The target is a DUF3577 domain-containing protein from Burkholderiales.

Target sequence: MNQAQQSQAQAFDLIIEGVGYLNRVRTVTPKKGPAYMACTINALMGRADAVEHVSIDCIVVGTIAKQAVRQLTEDVEAKRKVFIGFRAGDPKPDFYEFPDRETGEPKKGSGLKARLLQLTLAKVNGIKVDIPLVPRNSQPESAAGHAGHNDDGGVGSACGDESSRQREPAHA

The starting binder is a 72-residue miniprotein: GQYEYYYDPDYQRLKGEVPSLFGQMFATEAAIARRGSGALRRRLARLQAEYDRKFDELFDRFLDPWFAAELQ

The predicted pose of the binder on its target:
């Protein structure tokens, strides 16, 4: 596996979008390589009366997406329900087999690994919160920031959807 | 190596169990919203603890090394 492709600008985007729950946010400082942010999105699909979910294990890419996820991290750690809209790139399937909980017989499942490009909305315990947003007609941050110091430009969501927020980013 | 962890039986098991636990938590929360009970809340707490523990193992043993390698 050569690493040469990681140094080139990405020419083609495969993007999925949806809604789901943000879980397991982590900022990791590996022994080698740059620090990175990861999370899991438990994405929802199907009918309202037969909701299904798929697990997407993500690395967070881009300054705006990292800011948004960081703002929500305290809520995730507090076990609040953090519901998000998202766009993710380069989804890769992950197949696995595990014992059926009732029968013990092997069953197969699947999930995704992806690069989280942006959050499009957030609700905490059903209440909308302001997060940094990428304008809808802008390119997602799909390629440029994966190796850089995509830290915290820190601009709050000035566009604010309607209602004023009851909550501030955590400060203590 | 990247392909060795993919075939690891613990990886396979955890990759299945963690999303299954989330699904059970999701269903339990929906049931609490319709008709909350102490039993359902205790079940949710047990599921949450198991989910957290198994996710931590999945992440620390498998996902972190994989993400770190892919970032290089």
């Amino acid at each position: 596996m050569n690493q040469a492709q990681q140094s080139q600008a990405q020419a083609f985007d495969l993007i999925i979008e949806g809604v789901g729950y943000l879980n397991r946010v982590r900022t990791v400082t590996p022994k080698k390589g740059p620090a990175y942010m990861a999370c899991t999105i438990n994405a929802l699909m199907g009918r309202a009366d037969a909701v299904e979910h798929v697990s997407i294990d993500c690395i967070v890419v881009g300054t705006i997406a990292k800011q948004a996820v960081r703002q929500l991290t305290e809520d995730v750690e507090a076990k609040r329900k953090v519901f998000i809209g998202f766009r993710a790139g380069d989804p890769k399937p992950d197949f696995y087999e595990f014992p059926d909980r009732e029968t013990g017989e092997p069953k197969k499942g699947s999930g995704l690994k992806a690069r989280l490009l942006q959050l499009t909305l957030a609700k905490v315990n059903g209440i909308k919160v302001d997060i940094p947003l990428v304008p809808r007609n802008s390119q997602p941050e799909s390629a440029a920031g994966h190796a850089g110091h995509n830290d915290d430009g820190g601009v709050g969501s000035a566009c604010g959807d309607e209602s004023s927020r009851q909550r501030e980013p955590a400060h203590a | 190596g990247q392909y060795e962890y993919y075939y690891d039986p613990d990886y396979q098991r955890l990759k299945g169990e963690v999303p299954s636990l989330f699904g059970q938590m999701f269903a339990t929360e929906a049931a609490i919203a319709r008709r909350g009970s102490g039993a359902l809340r205790r079940r949710l707490a047990r599921l949450q603890a198991e989910y957290d523990r198994k996710f931590d193992e999945l992440f620390d043993r498998f996902l972190d090394p994989w993400f770190a390698a892919e970032l290089q």

The site consists mostly of β-strands and adjoining loops. It includes the target's basic Arg24, Arg26, Lys79 and Lys113, acidic Asp57 and Asp94, and aromatic Tyr36 and Tyr96. The binder meets it with an N-terminal loop and two helices.

All structures and binding effects here are computed, not measured. Each design makes substitutions in the incumbent, the best binder so far, and is compared with it.

## Design 1: Gly16 to Ile

Gly16, in helix 1, only grazes the target's Tyr96 and Phe98. What happens when it becomes isoleucine?

Result: The substitution is predicted to diminish binding sharply. No reliable bound structure emerges, possibly because a branched side chain cannot fit where the helix passes these rings.

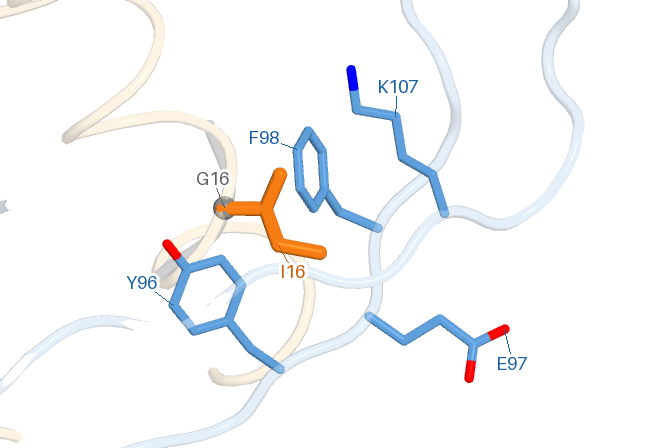
Gly16 to Ile is overlaid on the earlier pose, with the old residue gray, the new one orange, and target Tyr96, Glu97 and Phe98 blue. Here and below, any dashes link polar atoms that lie close in one sampled model; some don't hold up in repeat predictions, and the text doesn't count them.

## Design 2: Phe55 to Arg

Phe55, in helix 2, rests against the target's Arg24 and Thr40. How does arginine fare here?

Result: Affinity is expected to be greatly reduced, and the binder cannot be placed with confidence. Arginine probably gives up aromatic packing while bringing a repelling charge next to target Arg24.

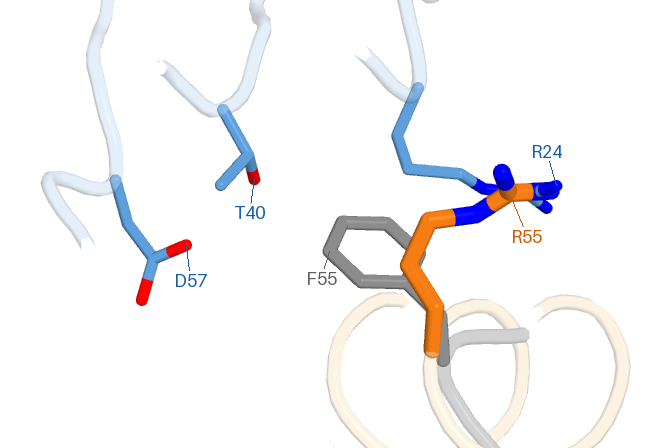
Phe55 to Arg is overlaid on the earlier pose beside target Arg24, Thr40 and Asp57.

## Design 3: Pro19 to Gln

Pro19 sits within helix 1 and touches the target's Ser55. What does glutamine do in its place?

Result: Glutamine is predicted to boost binding, and this design becomes the incumbent. Gln19 lies against target Tyr96, and binder Lys15 gains a hydrogen bond to target Ser55, although some contacts elsewhere disappear. Removing proline may let the helix settle into a more regular shape.

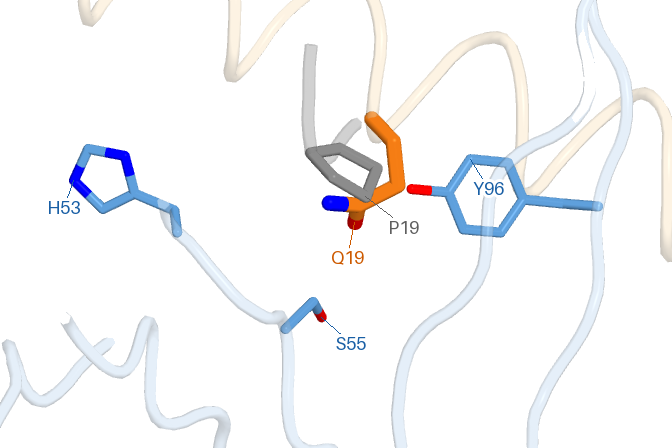
Pro19 to Gln is shown with target His53, Ser55 and Tyr96.

## Design 4: Lys15 to Gly, Glu17 to Arg

In helix 1, Lys15 forms salt bridges with the target's Asp57 and Asp94 and also contacts its Ser55 and Tyr96. Glu17 only brushes target Phe98. What follows from changing both?

Result: The pair is expected to reduce affinity severely, leaving no dependable pose. Lost salt bridges and glycine's flexibility are plausible causes, but the two substitutions' effects cannot be separated.

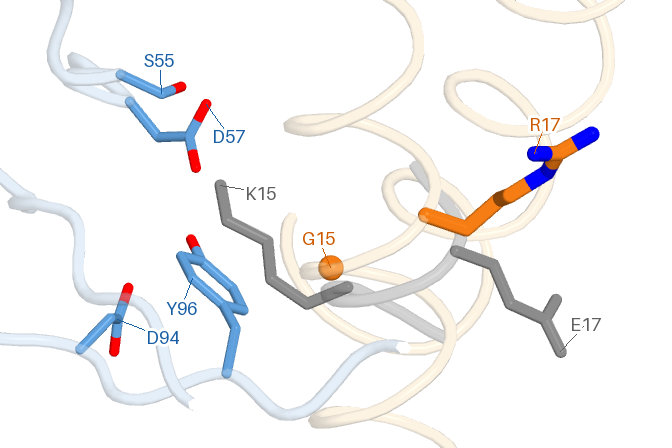
Lys15 to Gly and Glu17 to Arg appear with target Ser55, Asp57, Asp94 and Tyr96.

## Design 5: Tyr51 to Ala

Tyr51, in helix 2, leans on the target's Arg24. What is the effect of trimming it to alanine?

Result: Predicted binding is greatly diminished, and the binder's position becomes uncertain. A methyl group probably cannot cover the arginine as a broad ring does.

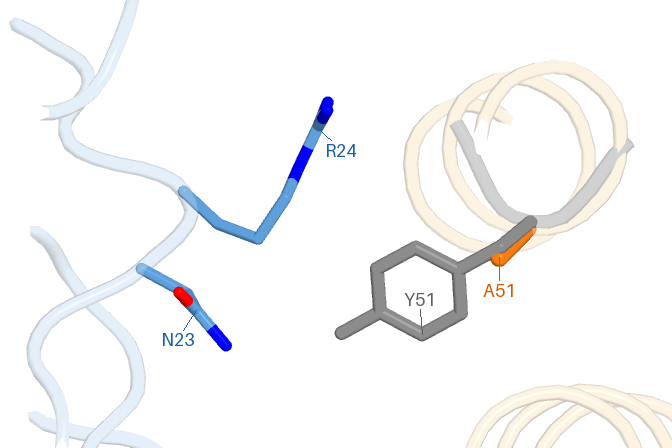
Tyr51 to Ala is overlaid on the earlier pose near target Asn23 and Arg24.

## Design 6: Asp64 to Glu

Asp64, in helix 2, hydrogen-bonds to the target's Tyr36. How does the same charge behave on a longer side chain?

Result: Glutamate is expected to reduce affinity. Glu64 merely skims target Val28 and Tyr36, and binder Phe59 also loses contact with that tyrosine. The extra methylene likely spoils the hydrogen-bond geometry.

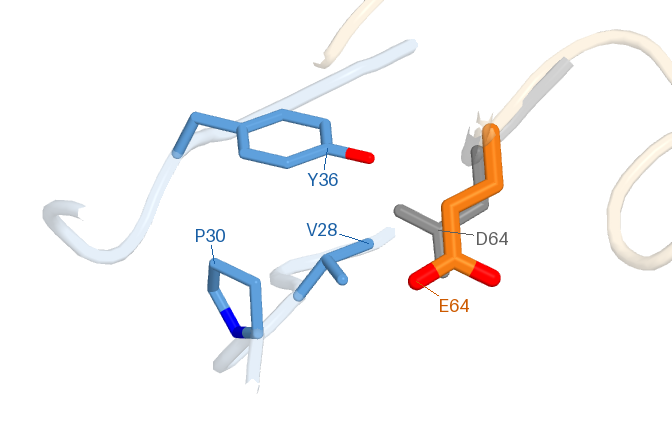
Asp64 to Glu is shown with target Val28, Pro30 and Tyr36.

## Design 7: Phe67 to Ile

Phe67, in helix 2, spreads across the target's Tyr36, Ala38, Asp57, Cys58 and Ile59. How does isoleucine compare?

Result: It is predicted to diminish binding. Ile67 reaches only target Tyr36 and Ile59, though binder Trp66 and Glu70 now touch the latter too. The smaller side chain seems to leave this patch partly unfilled.

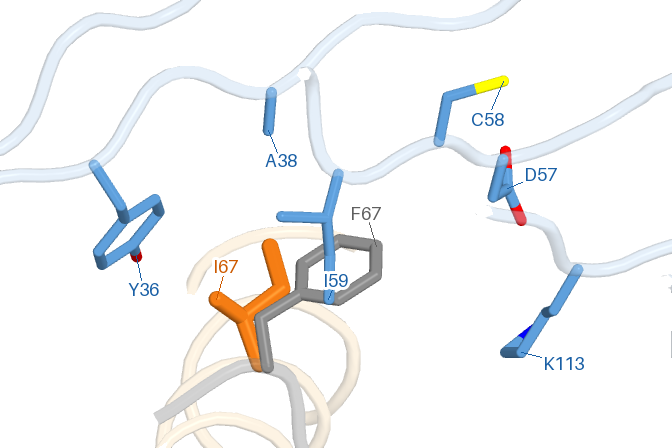
Phe67 to Ile appears with target Tyr36, Ala38, Asp57, Cys58 and Ile59.

## Design 8: Arg34 to Glu, Glu70 to Lys

Arg34, in helix 1, has no lasting target contact, while Glu70, in helix 2, forms a salt bridge with target Arg115. What does reversing both charges do?

Result: Expected affinity is sharply reduced, with no well-defined complex. Binder Lys70 may repel target Arg115, but neither substitution is tested alone.

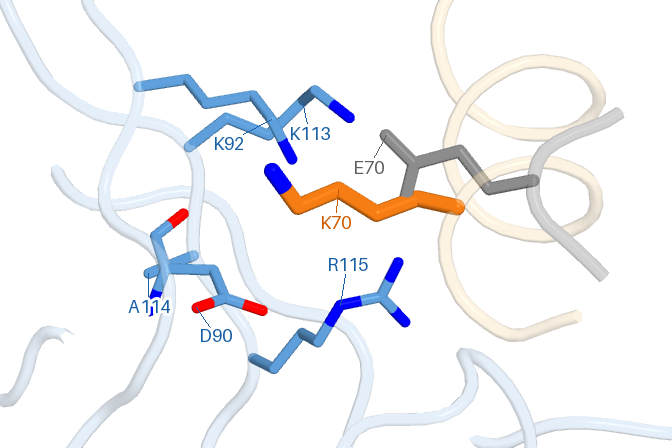
Glu70 to Lys is overlaid on the earlier pose near target Asp90, Lys92, Lys113 and Arg115.

## Design 9: Tyr6 to Asn

Tyr6, in the N-terminal loop, lies against the target's Phe95. How does a small polar residue fare here?

Result: Asparagine is expected to enhance affinity and is carried forward. Asn6 makes no persistent target contact in this model, so the contacts do not explain the gain.

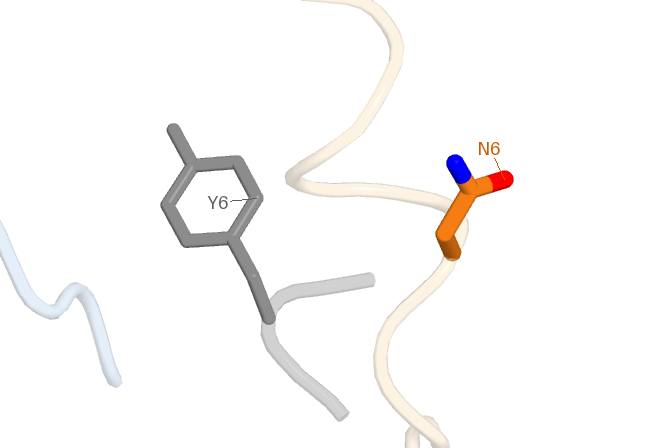
Tyr6 to Asn is shown with the old binder overlaid on the new pose and no target residue near enough to draw.

## Design 10: Phe22 to Asn

Phe22, in helix 1, presses against the target's Asn42 and His53. What happens when an amide replaces the ring?

Result: The change is predicted to diminish binding greatly, and no trustworthy pose is found. Asparagine is probably too small and polar to reproduce the packing.

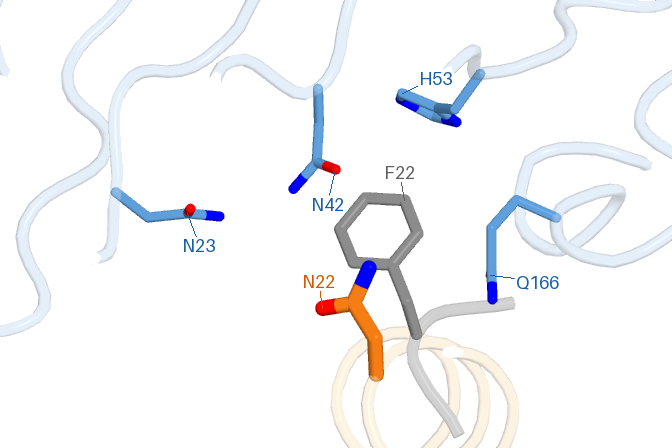
Phe22 to Asn appears with target Asn23, Asn42 and His53.

## Design 11: Asp52 to Ser

Asp52, in helix 2, forms salt bridges with the target's Arg24 and Lys79. How does neutral serine compare?

Result: Serine is expected to reduce affinity steeply, and the bound arrangement is unresolved. A hydroxyl likely cannot replace a negative charge between these basic residues.

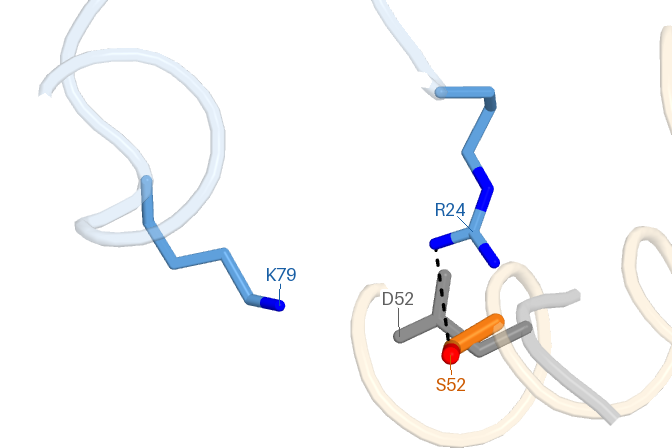
Asp52 to Ser is shown with target Arg24 and Lys79.

## Design 12: Lys15 to Phe

In the incumbent, Lys15 of helix 1 pairs with the target's Asp57 and lies along its Tyr96. What does an aromatic ring do here?

Result: Binding is predicted to be greatly diminished. Phe15 contacts target Asp94 and Tyr96, but the salt bridge is gone, as is a backbone hydrogen bond between binder Gln12 and target Glu97. As with design 4, this suggests that the acidic patch favors a positive partner.

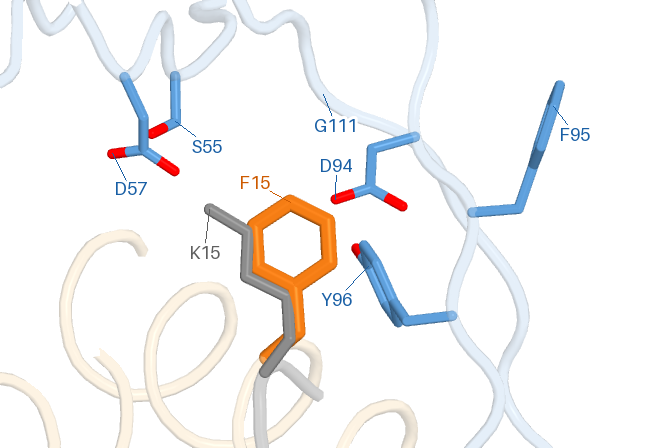
Lys15 to Phe appears with target Ser55, Asp57, Asp94 and Tyr96.

## Design 13: Ala30 to Lys

Ala30, in helix 1, makes no consistent contact with the target. What is the effect of lysine?

Result: It is expected to reduce affinity sharply. Lys30 finds no stable partner on the target either, so the contacts leave this loss unexplained.

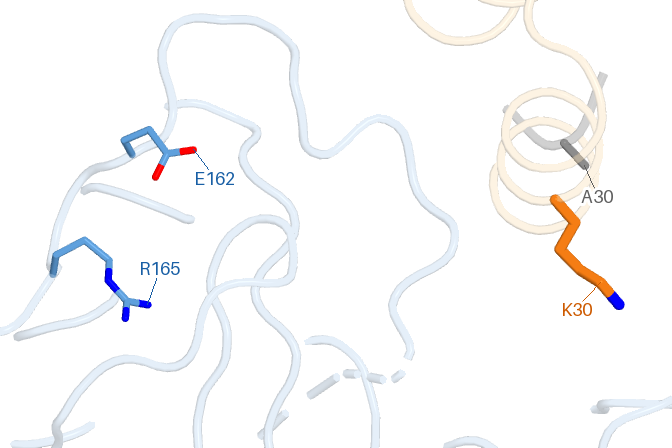
Ala30 to Lys is shown with target Glu162 and Arg165.

## Design 14: Trp66 to Tyr

Trp66, in helix 2, rests on the target's Lys113. How does a smaller aromatic residue fare?

Result: Tyrosine is predicted to boost binding, giving a new incumbent. Tyr66 touches the same lysine. It may fit more comfortably, but the contacts show no clear reason.

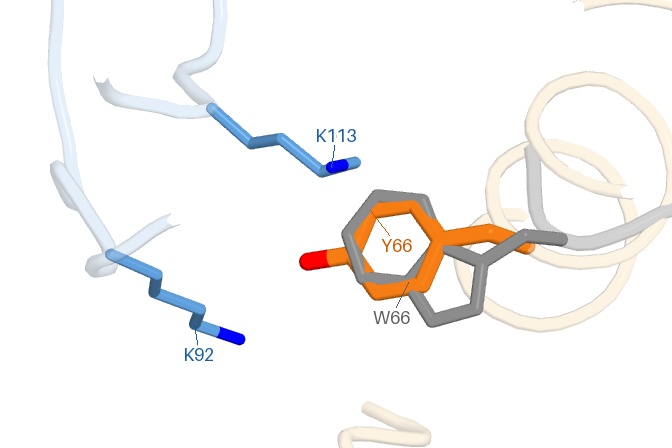
Trp66 to Tyr appears with target Lys92 and Lys113.

## Design 15: Gln48 to Phe

Gln48, in helix 2, sits against the target's Lys79. What happens with phenylalanine there?

Result: Predicted binding is severely diminished, and the binder has no convincing placement. A rigid, nonpolar ring may be hard to accommodate beside this charged loop.

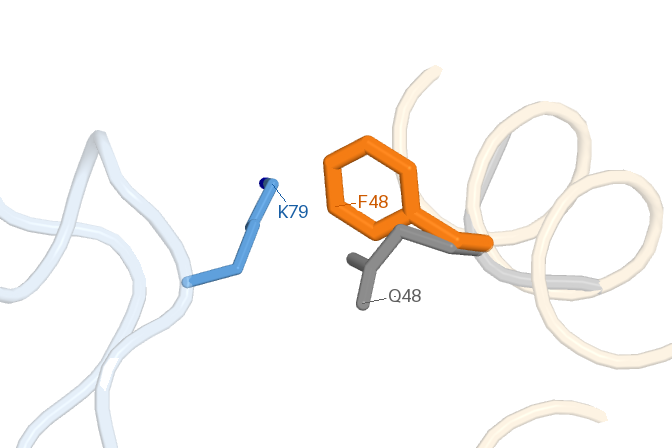
Gln48 to Phe is overlaid on the earlier pose beside target Lys79.

## Design 16: Phe26 to Leu

Phe26, in helix 1, contacts the target's His53 in the incumbent. How does leucine compare?

Result: Leucine is expected to enhance affinity and is kept. Leu26 still meets target His53, while binder Tyr11 loses a hydrogen bond to target Lys113. A ring appears unnecessary here, though these contacts do not account for the improvement.

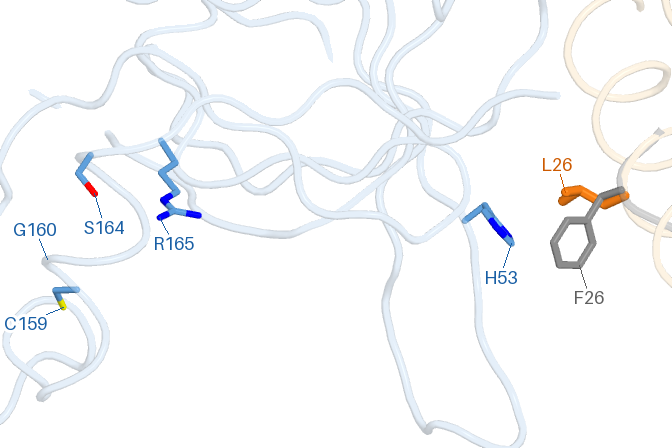
Phe26 to Leu is shown with target His53, Cys159, Ser164 and Arg165.

## Design 17: Asn6 to Tyr, Asp56 to Tyr

In the incumbent, loop residue Asn6 now hydrogen-bonds to the target's Lys113 and Pro93 backbone. Asp56, in helix 2, forms salt bridges with target Arg24 and Arg26. What do tyrosines at both positions do?

Result: Together they are predicted to diminish binding greatly, yielding no reliable complex. Earlier incumbents hold their pose with Tyr6, which points toward the lost Asp56 salt bridges, but that substitution is not isolated.

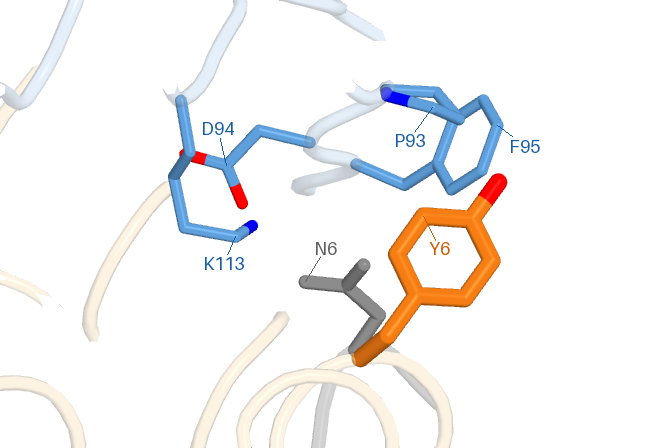
Asn6 to Tyr is overlaid on the earlier pose near target Pro93, Asp94, Phe95 and Lys113.

## Design 18: Glu4 to Asp, Asp64 to His

Loop residue Glu4 has no sustained target contact, and Asp64, in helix 2, hydrogen-bonds to target Tyr36. What follows from changing both?

Result: The pair is expected to enhance affinity, and both substitutions are kept. Asp4 forms a salt bridge with target Lys113, and binder Asn6 gains packing and a backbone-directed hydrogen bond at target Phe95. His64 keeps the hydrogen bond to target Tyr36 that glutamate loses, and also lies against that residue. Either substitution, or both, may supply the gain.

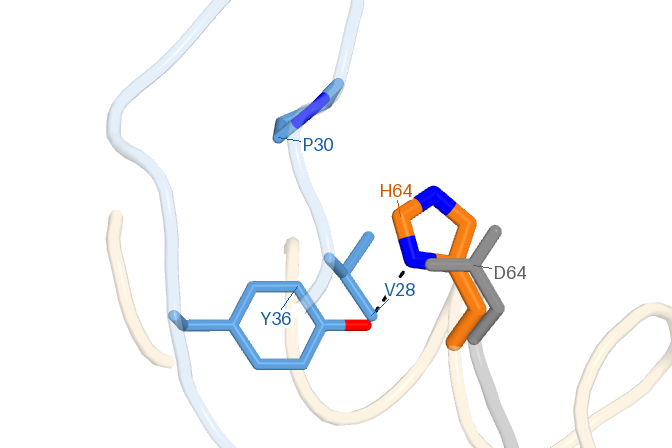
Asp64 to His appears with target Val28, Pro30 and Tyr36.

## The resulting binder

The best design is design 18, which carries Glu4 to Asp, Tyr6 to Asn, Pro19 to Gln, Phe26 to Leu, Asp64 to His and Trp66 to Tyr. Together these are predicted to boost binding greatly over the start, and the interface is modelled with confidence.

Final sequence: GQYDYNYDPDYQRLKGEVQSLFGQMLATEAAIARRGSGALRRRLARLQAEYDRKFDELFDRFLHPYFAAELQ

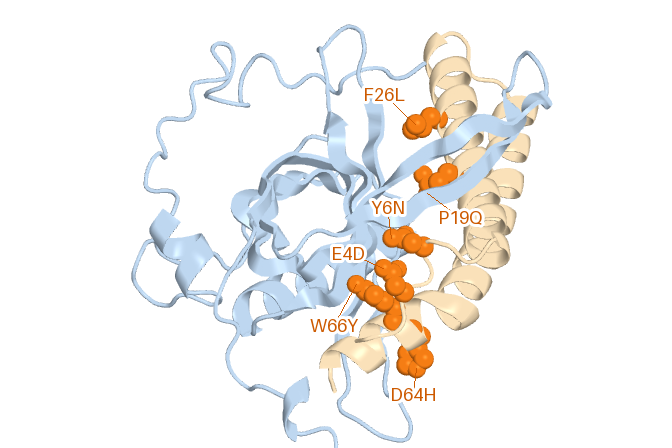
The whole final complex shows the target in pale blue and the binder in pale orange, with side chains that differ from the start as orange spheres.

## What the target wants

In helix 2, the predictions favor acidic residues at binder positions 52, 56 and 60, facing the target's Arg24, Arg26 and Lys79, with the most direct evidence for Asp52. They also favor aromatic binder residues: Tyr51 and Phe55 over target Arg24, and Phe67 across the patch around target Tyr36 and Ile59. Binder position 64 appears to need a hydrogen bond to target Tyr36, and position 66 prefers tyrosine to tryptophan.

In helix 1, the predictions favor binder Lys15 opposite target Asp57, and binder Phe22 and Leu26 against target His53. Glycine is preferred to isoleucine at position 16, and glutamine to proline at 19. In the binder's loop, the favored design carries short, polar Asp4 and Asn6 near target Lys113.

The predictions argue against removing the binder's salt bridges, giving up its rings at 22, 51, 55 and 67, or adding bulk at 16 and 48. They also disfavor lysine at 30, so even a position without a lasting target contact cannot be assumed free to change.